Designing a minibinder against a RelE/ParE family toxin

The target is a type II toxin-antitoxin system RelE/ParE family toxin from Caulobacterales.

Target sequence: MRAVEFSEKARRDLSRLQAWLAPMAPAAAERAVQTLIAAARSLADFPERGSHIRANLRELIVPFGSAGYVIHYEVRPRRILIARIYHGLEDR

Starting binder sequence: MTFKEARKEVFKLVEKALKSGKPITENMVRAAFIADPVEGEGEEVKEKAAKELEKLIKKMEKELQ

Predicted starting complex, target first:
């Protein structure tokens, strides 16, 4: 079973999203972060859930509200590397 | 405006940008990211969010002029 690792960029992406919401709605920010972490962790068991977009990069759409979230990740022999995390409306 | 009204206006403006081919700006992303999760919160949180969304809506309207 592969380990799931978050890149430094993905960690900063999570922090950015949390910073947009936590000051006014800390419980909702926590739920959003936990939803994204749970979706990312599922990729250890189901590494091909997301669609291939280029080279080794895959894209998982995480439904949430009207726009959802997007996880970009790589499937490597021993790990899933979470490369970036976006809101569904962001350019990526 | 109320939270419900503000949320409706945010997604109306996002839809307008998408249909007109204009860029989705950071203000639009922030507004959408606030509006969806906060819908499930209590009235005090919704009131606070509505004030922030009103500010973002004004910026989004300028971006779509």
């Amino acid at each position: 079973m592969r380990a799931v690792e978050f890149s430094e960029k993905a960690r900063r992406d999570l922090s950015r999203l949390q910073a947009w919401l936590a000051p006014m709605a800390p419980a909702a920010a926590e739920r959003a972060v936990q939803t994204l972490i749970a979706a990312a962790r599922s990729l250890a068991d189901f590494p091909e859930r997301g669609s291939h977009i280029r080279a080794n990069l895959r894209e998982l759409i995480v439904p949430f509200g009207s726009a959802g979230y997007v996880i970009h990740y790589e499937v490597r022999p021993r790990r899933i590397l979470i490369a970036r995390i976006y809101h569904g409306l962001e350019d990526r | 405006m109320t939270f419900k009204e503000a949320r409706k206006e945010v997604f109306k403006l996002v839809e307008k940008a998408l249909k007109s081919g204009k860029p989705i700006t950071e203000n639009m992303v922030r507004a959408a990211f606030i509006a969806d999760p906060v819908e499930g919160e209590g009235e005090e949180v919704k009131e606070k969010a509505a004030k922030e969304l009103e500010k973002l809506i004004k910026k989004m309207e300028k971006e779509l002029q």

All structures and binding outcomes here are computed predictions, not measurements.

1. How does a variant with Val29Gly and Lys48Gln stack up against the starting binder, our first working design? Far behind it in predicted binding. Val29, on binder helix 2, sits against the target's Trp20, His87, Leu89 and Glu90, while Lys48, on helix 3, lies on target Met24 and hydrogen-bonds to the Pro23 backbone. The variant has no reliable placement on the target. Glycine plausibly leaves a gap and loosens the helix, but either change could be responsible.

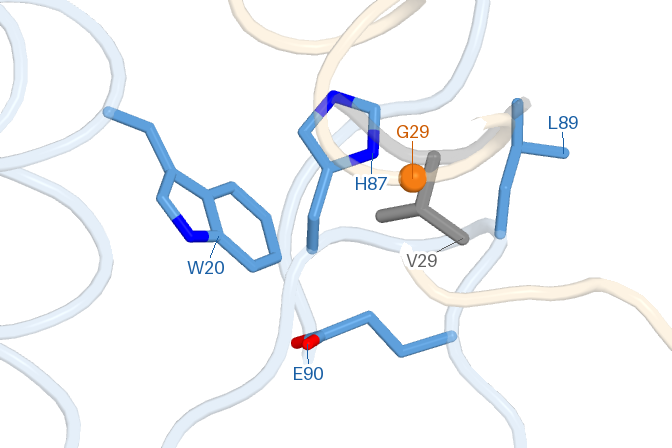
Val29Gly, with the old side chain in gray, the new residue in orange, and target Trp20, His87, Leu89 and Glu90 in blue. Throughout, dashed lines are the polar contacts of just the one model drawn; the discussion ignores those that don't recur across predictions.

2. Would Arg30Leu with Asp36Gly be a step backward for this binder? Yes, predicted binding worsens sharply. On helix 2, Arg30 rests on target Trp20, and Asp36 meets target Gly65 and Ser66, hydrogen-bonding to the serine's side chain and backbone. Glycine has no side chain to make those bonds, and no convincing complex emerges, though the effects of the two changes cannot be separated.

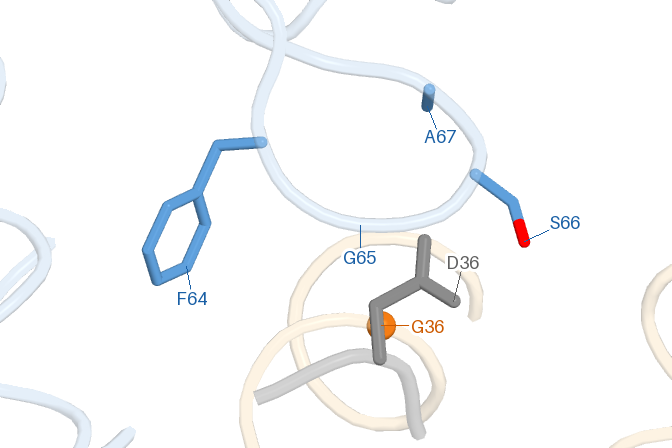
Asp36Gly beside target Phe64, Gly65, Ser66 and Ala67.

3. How would you characterise the outcome of Ala32Pro? Predicted binding is severely impaired. The binder's Ala32 only grazes target His87 and Leu89, yet with proline the binding mode becomes uncertain. Proline lacks the backbone amide hydrogen that a helix uses, so here it probably distorts helix 2.

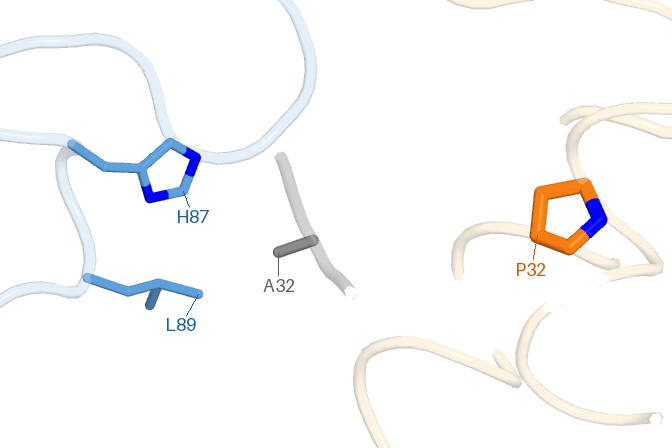
Ala32Pro, overlaid on the working design's pose, near target His87 and Leu89.

4. How does Glu52Arg compare with the working design? It is predicted to fall far behind. Glu52, on helix 3, leans on target Met24, and the arginine variant cannot be positioned with confidence. Reversing the charge may disturb this lysine-rich helix, but the contacts alone do not explain so large a loss.

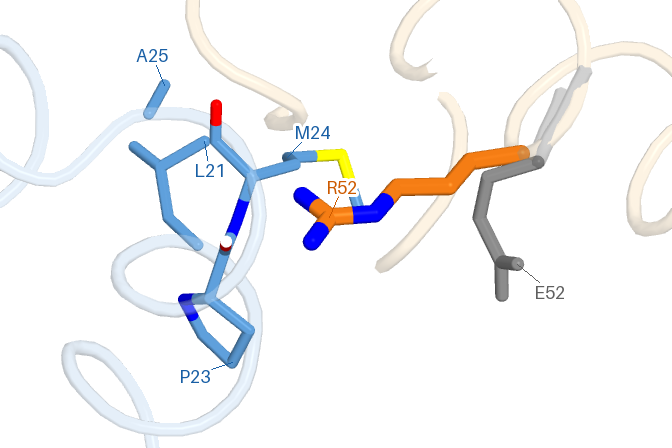
Glu52Arg, overlaid on the working design's pose, near target Leu21, Pro23, Met24 and Ala25.

5. Would Phe33Leu set the binder back? No, the prediction is more like standing still. Phe33, on helix 2, nestles among target Leu17, Trp20, Leu21, Tyr69 and His87. Leucine keeps Trp20, Leu21 and His87, while the binder's Phe11 slips off target Ser66. A smaller hydrophobic group apparently covers enough of this patch, but without a gain Phe33 stays.

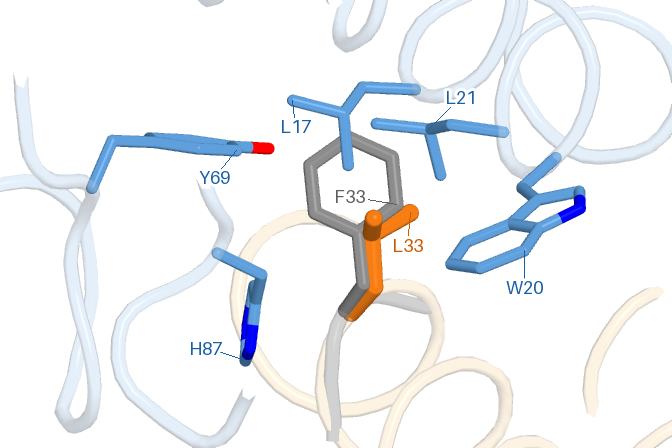
Phe33Leu among target Leu17, Trp20, Leu21, Tyr69 and His87.

6. What does Arg30Ala do to binding? It is predicted to impair it. Arginine's long side chain lies against target Trp20, and with alanine the binder has no well-defined position. A methyl group is probably too short to cover the tryptophan ring from this part of helix 2.

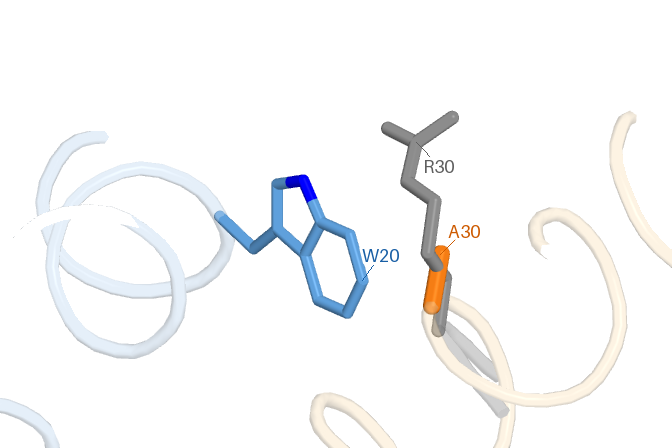
Arg30Ala next to target Trp20.

7. Where does Phe11His with Arg30Gly stand against the working design? Behind it in modelled binding. Phe11, on helix 1, touches target Ser66 and Arg30 covers target Trp20, whereas the variant's contacts are too uncertain to read. The result fits a need for length at position 30, although the histidine may contribute.

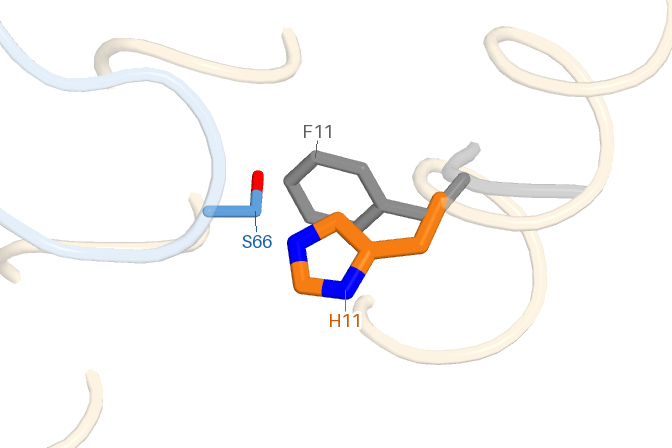
Phe11His next to target Ser66.

8. Is Pro37His a step backward? No, it is a large predicted step forward, and this becomes the working design. Pro37, at the end of helix 2, contacts target Leu21 and Phe64. Histidine keeps both, reaches the target's Ala32 and Tyr69, and hydrogen-bonds to that tyrosine. It may fill this largely hydrophobic pocket better, or the helix may benefit from losing proline, so the new bond need not be the cause.

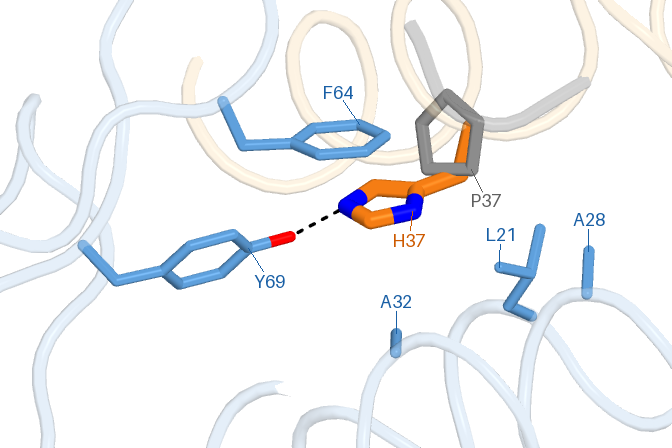
Pro37His among target Leu21, Ala28, Ala32, Phe64 and Tyr69.

9. How would you describe the effect of Phe11Tyr with His37Met? Computed binding is impaired. Tyrosine only brushes target Ser66, where phenylalanine sits snugly. Methionine retains target Leu21 and Phe64 but gives up Ala32 and Tyr69, including the hydrogen bond. Either change might account for the decline, and neither is kept.

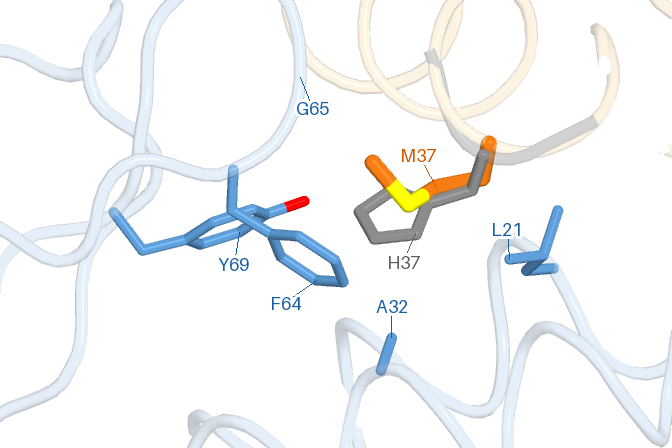
His37Met among target Leu21, Ala32, Phe64, Gly65 and Tyr69.

10. How does Met28Phe with Arg30Lys measure up to the working design? It comes out ahead in predicted binding, and both helix 2 changes carry forward. Met28 has no lasting contact with the target, while phenylalanine skims its Leu89. Lysine, long and positive like arginine, stays on target Trp20, and the binder's Glu26 gains a salt bridge to target Arg16. That pairing may help, but neither change can take the credit alone.

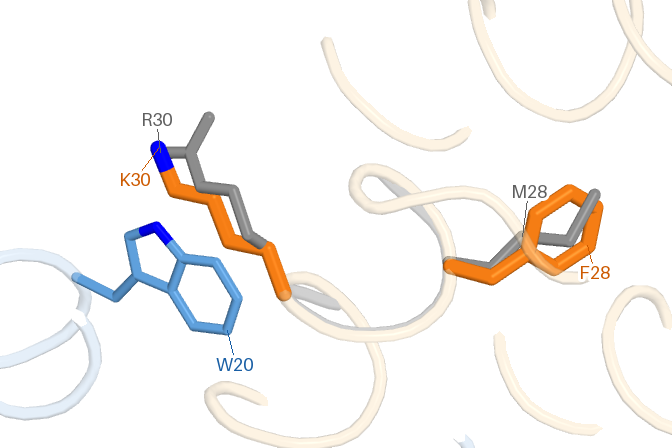
Arg30Lys and Met28Phe, shown with target Trp20.

11. Would Lys48Pro lose ground? Yes, predicted binding worsens. Lys48 rests on target Met24, whereas proline makes no persistent contact, and the salt bridge from binder Glu26 to target Arg16 also disappears. A proline within helix 3 could bend it and shift the binder more widely.

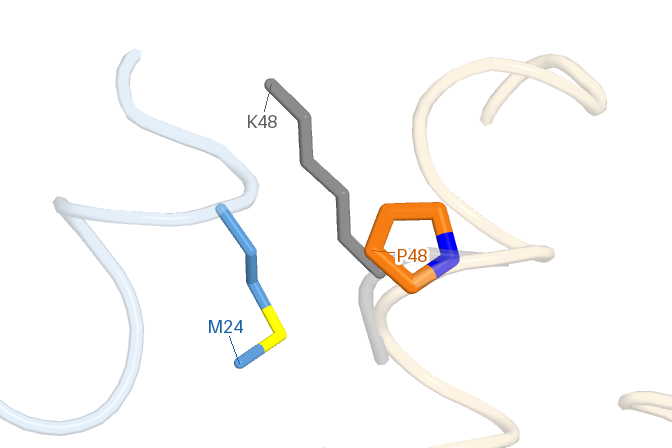
Lys48Pro next to target Met24.

12. What is the binding outcome of Glu26Tyr? A severe predicted impairment. Glu26, early in helix 2, pairs with target Arg16 and lies against Trp20, but the tyrosine variant yields no trustworthy arrangement. A bulky neutral ring cannot replace the negative charge, which is a likely part of the problem.

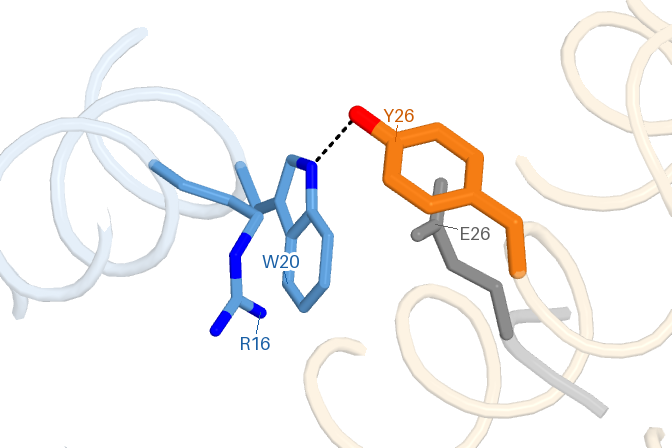
Glu26Tyr beside target Arg16 and Trp20.

13. How does Ala32Leu stack up against the working design? Roughly level in the prediction, so alanine stays. Leucine turns a light touch on target His87 and Leu89 into real packing, while binder Asp36 stops packing against target Ser66. The gain and loss may offset each other.

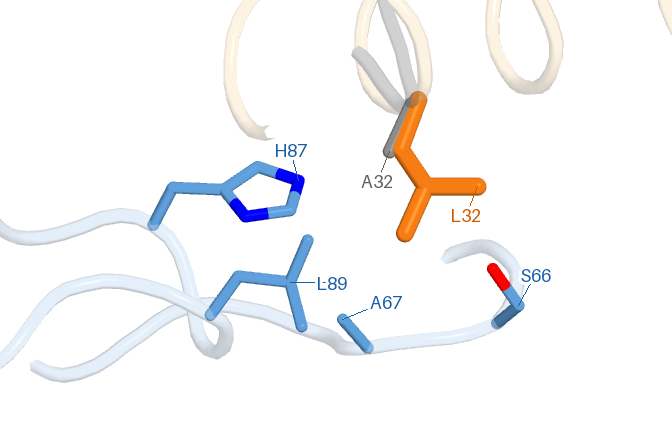
Ala32Leu near target Ser66, Ala67, His87 and Leu89.

14. Would Asp36Glu be a step backward? No, a predicted step forward, and it joins the working design. Aspartate holds the target's Gly65 and Ser66 loop, with hydrogen bonds to the serine. Glutamate instead lies against target Phe64 and hydrogen-bonds to His87, while binder Phe11 leaves Ser66. The extra methylene seems to carry the same charge to a more favorable partner.

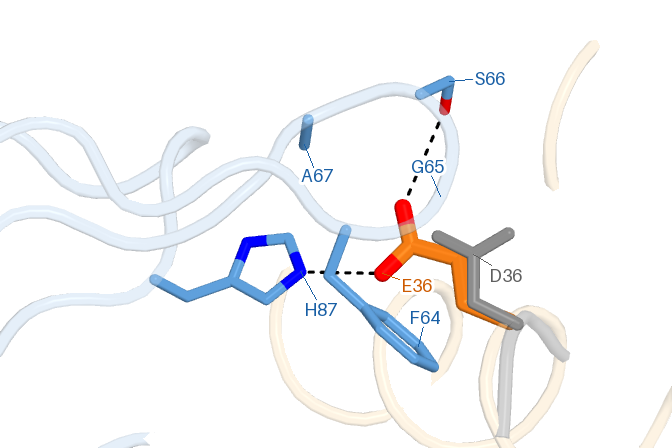
Asp36Glu with target Phe64, Gly65, Ser66, Ala67 and His87.

15. How would you characterise the effect of Glu26His? Modelled binding is impaired. Histidine loses the salt bridge to target Arg16 and scarcely reaches Trp20, although binder Val29 gains contact with target Leu89. Together with the tyrosine result, this suggests that position 26 favors a negative charge over a ring.

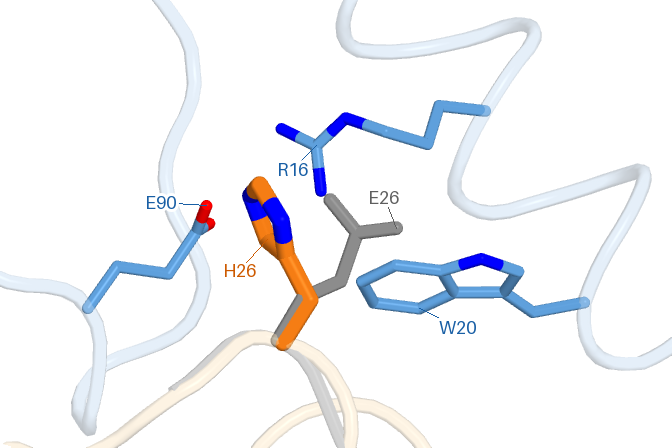
Glu26His near target Arg16, Trp20 and Glu90.

16. Where does His37Ile land relative to the working design? About level in predicted binding, and histidine is retained. Isoleucine contacts target Leu21 and Phe64 but loses Ala32 and Tyr69, while binder Glu36 gains a hydrogen bond to the backbone of target Ala67. The bond to Tyr69 therefore looks dispensable, perhaps because the new one compensates.

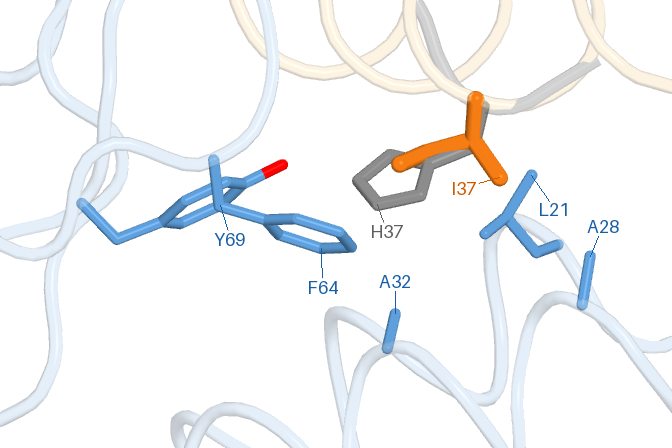
His37Ile among target Leu21, Ala28, Ala32, Phe64 and Tyr69.

17. Does His37Tyr set the binder back? Yes, predicted binding worsens greatly. Like histidine, tyrosine touches target Leu21, Ala32, Phe64 and Tyr69, but it lacks the hydrogen bond, and binder Val38 now meets target Met24. Since isoleucine manages without that bond, the likelier explanation is that the larger ring crowds the pocket.

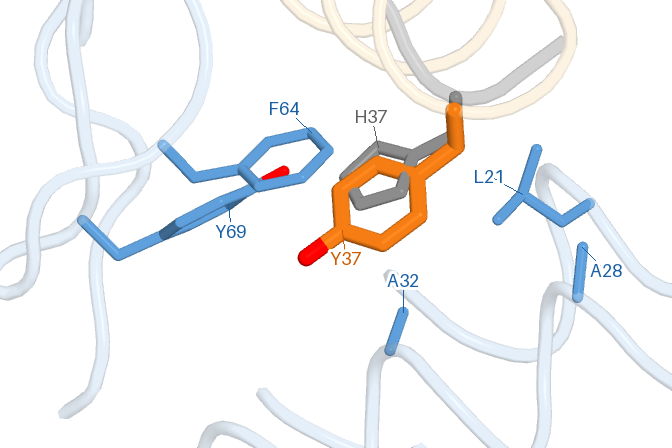
His37Tyr among target Leu21, Ala28, Ala32, Phe64 and Tyr69.

18. What does Val14Ile do to binding? It leaves the prediction essentially unchanged, and valine stays. Both side chains reach from helix 1 to target Leu89, so the extra carbon appears to add little to an existing hydrophobic contact.

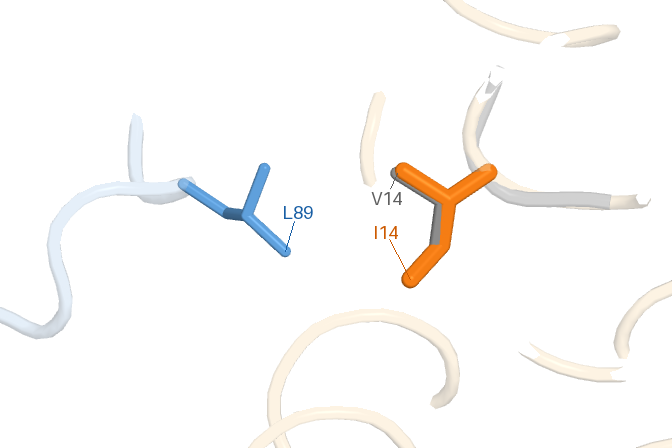
Val14Ile next to target Leu89.

The best design overall carries Met28Phe, Arg30Lys, Asp36Glu and Pro37His. It has a confidently modelled interface and is predicted to bind far better than the starting binder.

Final binder sequence: MTFKEARKEVFKLVEKALKSGKPITENFVKAAFIAEHVEGEGEEVKEKAAKELEKLIKKMEKELQ

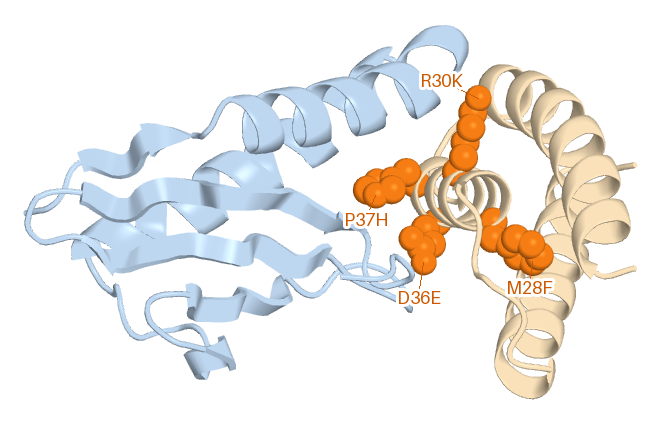
The whole final complex, with the target in pale blue, the binder in pale orange, and side chains that differ from the start as orange spheres.

What does this target want from a binder? The predictions favor an interface carried by helix 2, laid across the target's Trp20, Leu21, Phe64, Tyr69 and His87. Binder position 37 gives the largest gain and suits a medium-sized side chain, histidine or isoleucine. Position 33 accepts hydrophobic phenylalanine or leucine, and position 36 does better with glutamate, which reaches target His87, than with aspartate. Around target Trp20, the favored arrangement is binder Val29, a long lysine or arginine at 30, and a glutamate at 26 to pair with target Arg16.

At the edges, the favored designs keep valine or isoleucine at binder position 14 against target Leu89, and binder Lys48 and Glu52 against target Met24. The predictions argue against proline at binder positions 32 and 48, a very short side chain at 30, tyrosine or histidine at 26, tyrosine at 37 and arginine at 52. Variants with glycine in helix 2 also fare poorly, although each carries a second change.